# Tuning a nanobody against a fungal FKBP domain

The target is the FKBP-type PPIase domain of FK506-binding protein 2 from Podospora anserina.

Target sequence: GDKINVHYKGTLKSNGEKFDSSYDRQSPFSFKLGAGMVIKGWDEGLVDMCIGEKRTLTIGPSYGYGDRNVGPIPAGSTLVFETELVGIE

Starting nanobody, numbered sequentially rather than by an antibody scheme: QLQLVESGGGLVQAGGSLRLSCTASGSTFAMGWFRQGPGKEREFVAYIYFSGGIIYYADSVKGRFTISRDNAKNTLYLQMNSLKSEDTAVYYCAAKPSALQRYPVWGKGTRVTVSS

Structure prediction before any mutation:
Amino acid sequence: GDKINVHYKGTLKSNGEKFDSSYDRQSPFSFKLGAGMVIKGWDEGLVDMCIGEKRTLTIGPSYGYGDRNVGPIPAGSTLVFETELVGIE
Amino acid sequence: QLQLVESGGGLVQAGGSLRLSCTASGSTFAMGWFRQGPGKEREFVAYIYFSGGIIYYADSVKGRFTISRDNAKNTLYLQMNSLKSEDTAVYYCAAKPSALQRYPVWGKGTRVTVSS
Repeated sequence: GDKINVHYKGTLKSNGEKFDSSYDRQSPFSFKLGAGMVIKGWDEGLVDMCIGEKRTLTIGPSYGYGDRNVGPIPAGSTLVFETELVGIE
Repeated sequence: QLQLVESGGGLVQAGGSLRLSCTASGSTFAMGWFRQGPGKEREFVAYIYFSGGIIYYADSVKGRFTISRDNAKNTLYLQMNSLKSEDTAVYYCAAKPSALQRYPVWGKGTRVTVSS
């Protein structure tokens, strides 16, 4: 339920290509954890992070974007996120 | 939360040009334009992604519309040339601050009317 601030780098497991990074935008992403605002793999995978903790999430399509294309993310993709919790609001 | 403010809509003769702008209150993974014509559902116009410069256009606007963004100003542009009466619509800016967000944030829209 907390609003958290997370830096991340997202890559496709299939070929290692980066599709998004908060570091490239020089701004952490903020959202309310567990509220359905983000993909299911994030809402479940970031539970109980401590500030400064780094965590790698490997998210299959059912917990990600399923069989939809999302810009540089092909349908059916498994996603790898390197995350760092930088704040809790 | 991310806020989007559109501008640049108006009345223009067929064959004319307009440039739409949308300013976001923060950085975004992706931004785009959608439109809703009279009696129609909202439809995709163009979209641009922050990384890699990936750009998509609806077939109906290819060659006539150009999308661009200025990341330093968090501003999205749509240059609309060779306008047709069927381009008449309310144009909405949409943005995702992150690839992870399930739902885009929408602007309130700007009206474009193309007279013949």

All structures here are computed, and each swap's effect is inferred from the predicted interface rather than measured.

## 1. F50Y and L100H

The first mutant adds a hydroxyl to binder F50 and replaces L100 with a polar ring. The starting design has no reliable placement on the target, so neither residue has known partners. The mutant underperforms the start in silico. It cannot be placed either, leaving the drop unexplained.

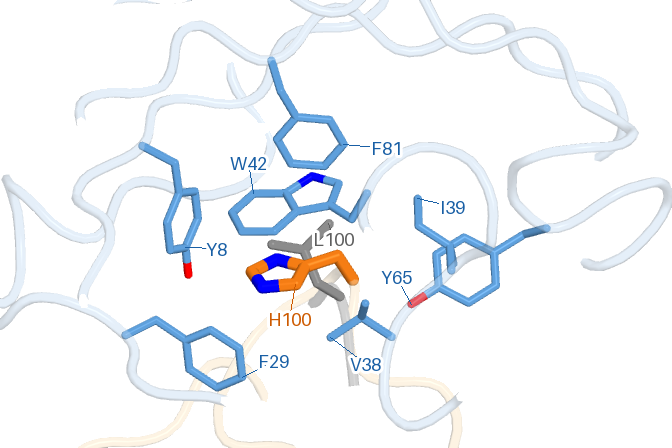
L100H near target Y8, I39, W42 and F81, with the old side chain gray, the new one orange and target residues blue. Throughout, dashed lines are the polar contacts of just the one model drawn; a bond that most other predictions lack is treated as absent in the text.

## 2. F29H

Again from the start, binder F29, its contacts unknown, becomes a smaller, more polar histidine. Predicted affinity falls. The position may prefer a larger, greasier ring, but the modelled complex remains too uncertain to say.

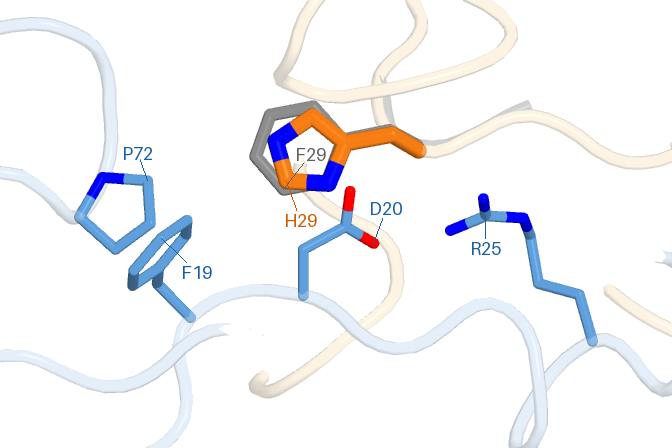
Binder F29H beside target F19, D20, R25 and P72.

## 3. S51I and P97I

Isoleucines replace the binder's small, polar S51 and rigid P97, neither with assignable contacts. This mutant scores above the start and becomes the best design so far, carrying both swaps forward.

The nanobody now has a credible position. I51 rests against target K18 and F19, while I97 touches target R25 and hydrogen-bonds to it through its own backbone. Added nonpolar surface could help, as could freeing the loop from proline, but the two effects cannot be separated.

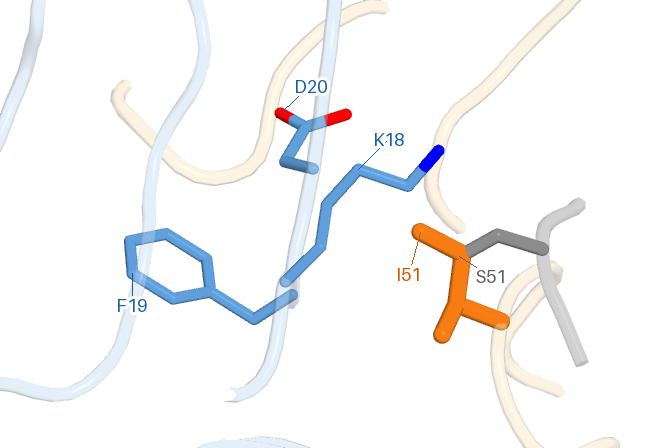
S51I alongside target K18, F19 and D20.

## 4. S27N and I54L

Binder S27, which touches target R25, becomes asparagine, and I54, lying against target G71 and P72, becomes leucine. Predicted affinity is essentially unchanged, and neither swap is kept. Both new residues retain the old partners, suggesting that these spots tolerate similar chemistry in a different shape.

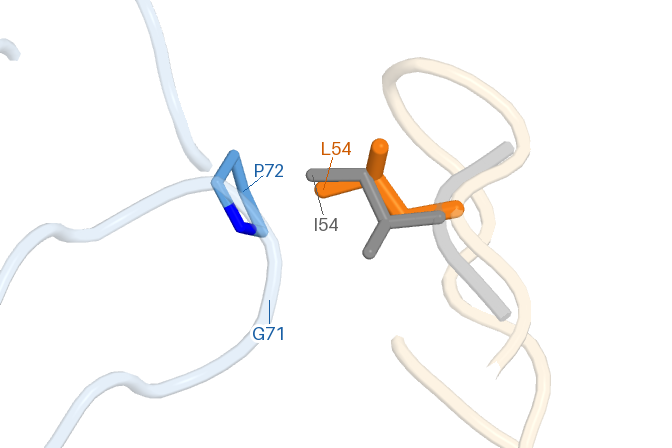
I54L next to target G71 and P72.

## 5. Y49H and I97E

Histidine replaces binder Y49, which covers target V70, G71 and P72, and glutamate replaces I97 beside target R25. The pair scores below the best design so far.

H49 touches target G71 and hydrogen-bonds to its backbone but loses V70 and P72, and binder I54 slips off G71. E97 keeps only the backbone bond to R25, with no salt bridge despite the opposite charges. Lost nonpolar contact at either site may be responsible.

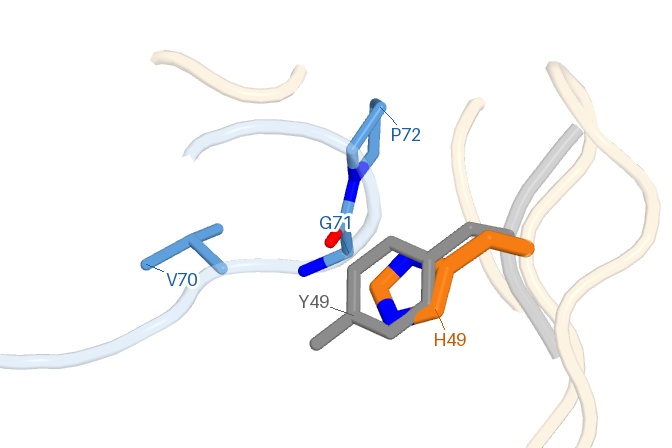
Y49H with target V70, G71 and P72.

## 6. Y56H and S98R

Binder Y56 only grazes target N69 and G71, whereas S98 hydrogen-bonds to target Y8 and sits against target F29. With histidine and arginine in their places, predicted affinity falls sharply. No dependable binding arrangement remains. Arginine may be too large for the serine's space, though Y56H could contribute.

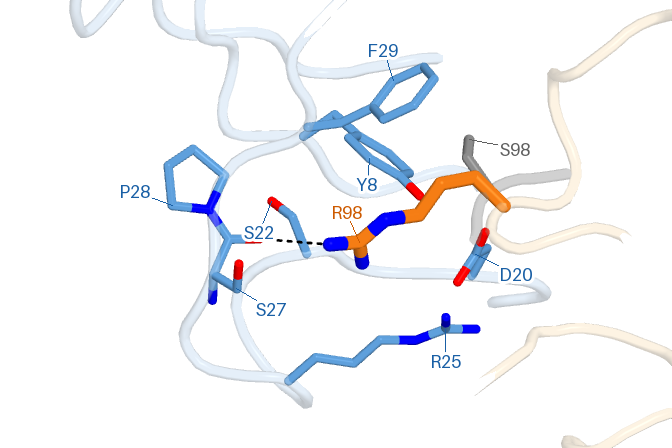
S98R among target Y8, D20, S22, R25 and F29.

## 7. Y49S

This swap removes the binder ring that spans target V70, G71 and P72. The mutant underperforms the best design so far in silico. Serine merely brushes P72, and binder I51 loses touch with target F19. A short side chain apparently cannot cover this stretch of the target.

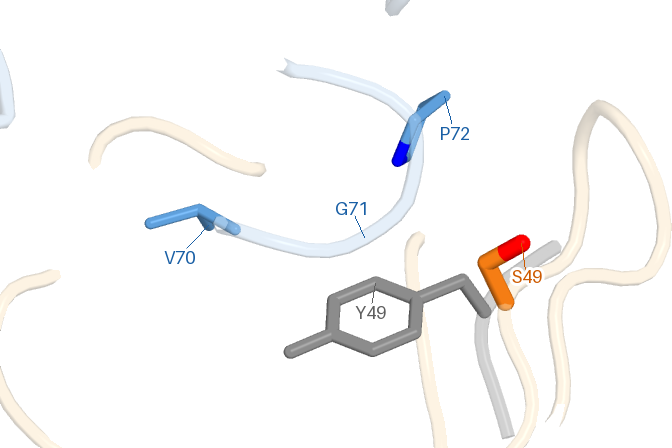
Y49S beside target V70, G71 and P72.

## 8. Y49R

The same tyrosine over target V70 to P72 now becomes a long, positively charged arginine. The result scores far below the best design so far. Its placement is too uncertain to read contacts from, but a flexible, charged chain is plausibly a poor substitute for a flat ring on this nonpolar patch.

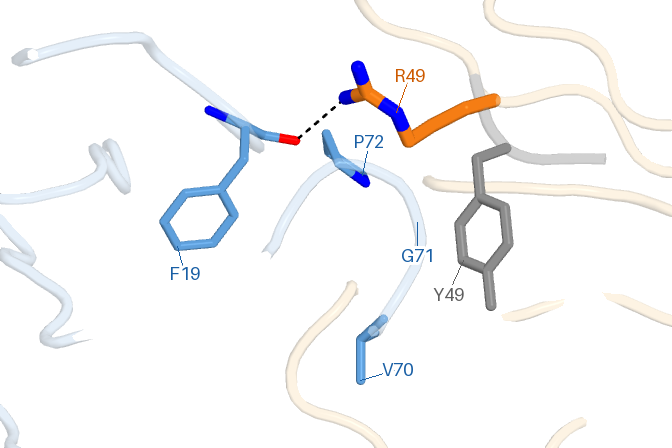
Y49R with target F19, V70, G71 and P72.

## 9. F29W and Y103F

Binder F29, which touches target D20 and P72, grows to tryptophan, while Y103, skimming target G36, loses its hydroxyl. Predicted affinity rises, and both swaps join the best design so far.

W29 keeps both partners, reaches target V70 and hydrogen-bonds to the backbone of target F19. Tryptophan offers a broader ring and an NH donor that phenylalanine lacks. Since F103 still only skims G36, F29W is the likelier cause, although no mutant isolates it.

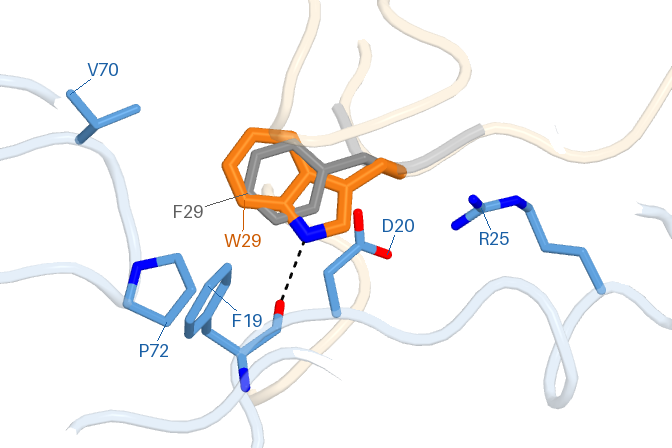
Binder F29W amid target F19, D20, R25, V70 and P72.

## 10. L100V

Binder L100 occupies a pocket formed by target Y8, V38, I39, W42 and F81, with a backbone-to-backbone hydrogen bond to I39. Shortening it to valine gives a mutant that outperforms the best design so far in silico, so the swap is kept.

V100 preserves that bond and most pocket contacts, exchanging target Y8 for target F29. Elsewhere, binder I51 lets go of target K18. The compact, branched valine may seat more comfortably while remaining hydrophobic.

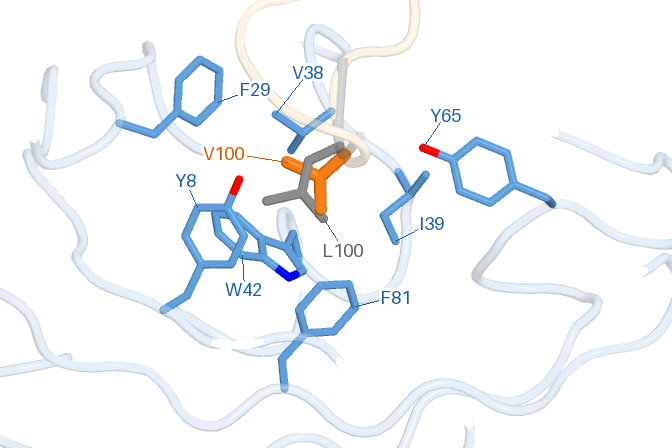
L100V surrounded by target Y8, F29, V38, I39, W42, Y65 and F81.

## 11. Y49R and I54V

Binder Y49 and I54 share target G71 and P72, with Y49 also reaching V70. Changing them to arginine and valine sends predicted affinity steeply down.

R49 holds only P72, V54 makes no consistent contact, and binder W29 loses target V70. The grip on this segment seems to loosen. That agrees with Y49R alone, and leaves the cost of I54V unclear.

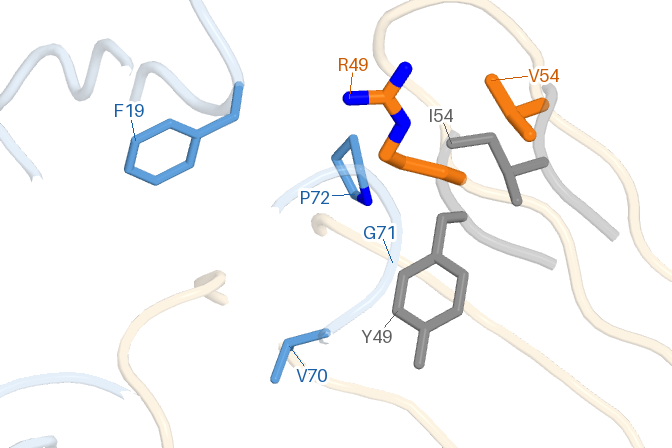
Y49R and I54V near target F19, V70, G71 and P72.

## 12. W29Y and V100P

Tyrosine replaces binder W29, which bonds to target F19 and touches D20, V70 and P72, while proline replaces the pocket-filling V100. This mutant scores far below the best design so far.

Y29 loses the F19 bond and the V70 contact. P100 keeps the backbone bond to target I39 and gains Y8, but gives up target F29 and V38. Binder I51 regains target K18, while I54 loses target G71. The smaller ring, proline's constrained backbone or both could explain the drop.

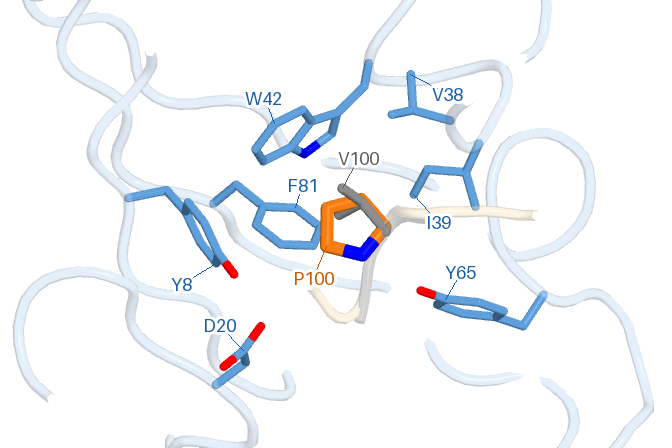
V100P among target Y8, V38, I39, W42 and F81.

## 13. Y49L and S98F

Binder Y49, over target V70 to P72, becomes leucine, and S98, bonded to target Y8 beside target F29, becomes phenylalanine. In silico, the mutant underperforms by a wide margin.

F98 touches target Y8, S22, R25 and F29 but lacks serine's hydrogen bond, and L49 misses V70. The binder's V100 gains a backbone bond to target Y65, yet I54 loses target G71 and P72, and I97 loses target F29. Bulk at 98 may displace the binder, or leucine may cover too little.

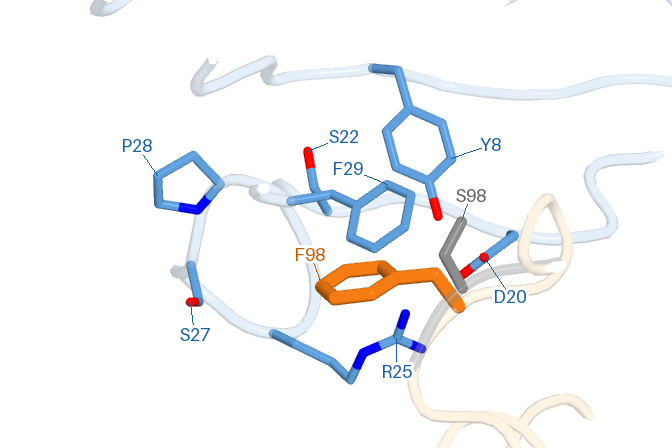
S98F with target Y8, D20, S22, R25 and F29.

## 14. V100D

Aspartate replaces binder V100, which nestles among target F29, V38, I39, W42 and F81. Predicted affinity plunges, and the nanobody no longer has a trustworthy position. The two side chains are similar in size, so the likely problem is burying a charge in an oily pocket.

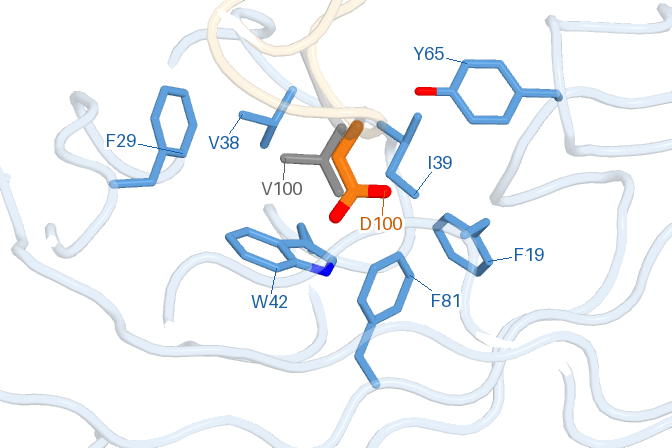
V100D laid onto the earlier design's pose, near target F29, V38, I39, W42 and F81.

## 15. A99M

Binder A99 touches target F19 and D20, and its backbone hydrogen-bonds to target D20 and Y65. The methionine mutant scores far below the best design so far.

M99 retains all of these and adds side-chain contact with target Y65, I73 and F81, so the contacts do not explain the loss. Crowding in a space suited to alanine is one possibility.

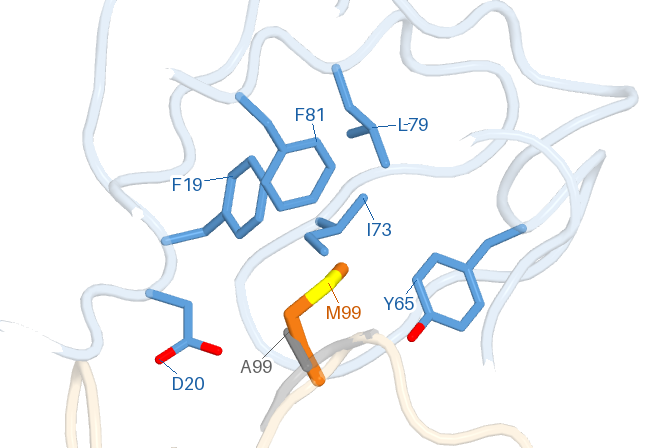
A99M amid target F19, D20, Y65, I73, L79 and F81.

## 16. I97F

Binder I97, now resting on target F29 with its backbone bonded to target R25, becomes phenylalanine. Predicted affinity holds about level, and the swap is not kept. F97 retains the bond but leaves target F29, while binder R102 picks up target I39. The backbone may matter more here than the exact hydrophobic shape.

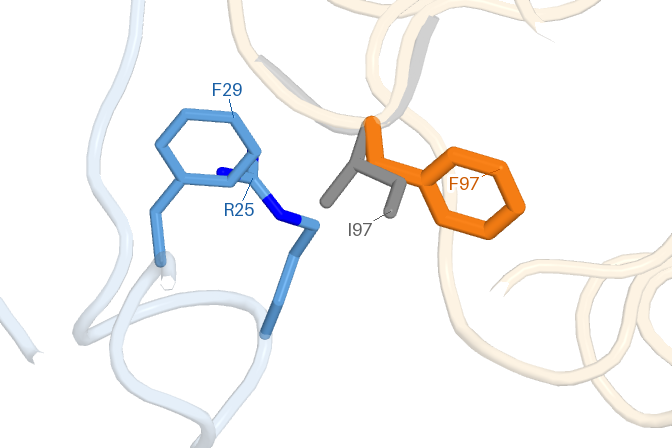
I97F beside target R25 and F29.

## What this target wants

The best design overall is mutant 10, carrying F29W, S51I, P97I, L100V and Y103F. It scores far above the start, with a confidently predicted interface.

Final sequence: QLQLVESGGGLVQAGGSLRLSCTASGSTWAMGWFRQGPGKEREFVAYIYFIGGIIYYADSVKGRFTISRDNAKNTLYLQMNSLKSEDTAVYYCAAKISAVQRFPVWGKGTRVTVSS

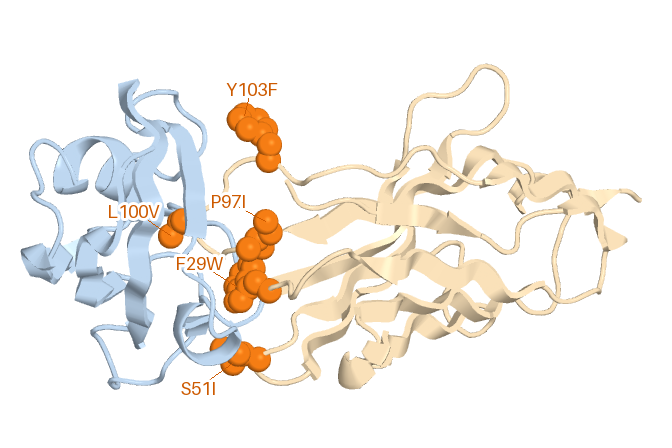
The whole final complex, with the target pale blue, the binder pale orange and side chains that differ from the start as orange spheres.

The predictions favor a binder loop of compact residues at the target's pocket: serine at 98 to bond with target Y8, alanine at 99, and hydrophobic valine at 100. Backbone hydrogen bonds from binder positions 97, 99, 100 and 102 tie this loop to target R25, D20, Y65, I39 and M37.

Beside the pocket, they favor broad aromatic rings, binder W29 and Y49, over the target's V70 to P72 stretch. Nonpolar side chains at binder 51 and 54 extend the contact, and positions 27, 54 and 97 tolerate some variation.

They disfavor charge at 49 or 100, smaller replacements for Y49, a long side chain at 99 and probably bulk at 98. In these models, a close fit counts for more than touching additional target residues.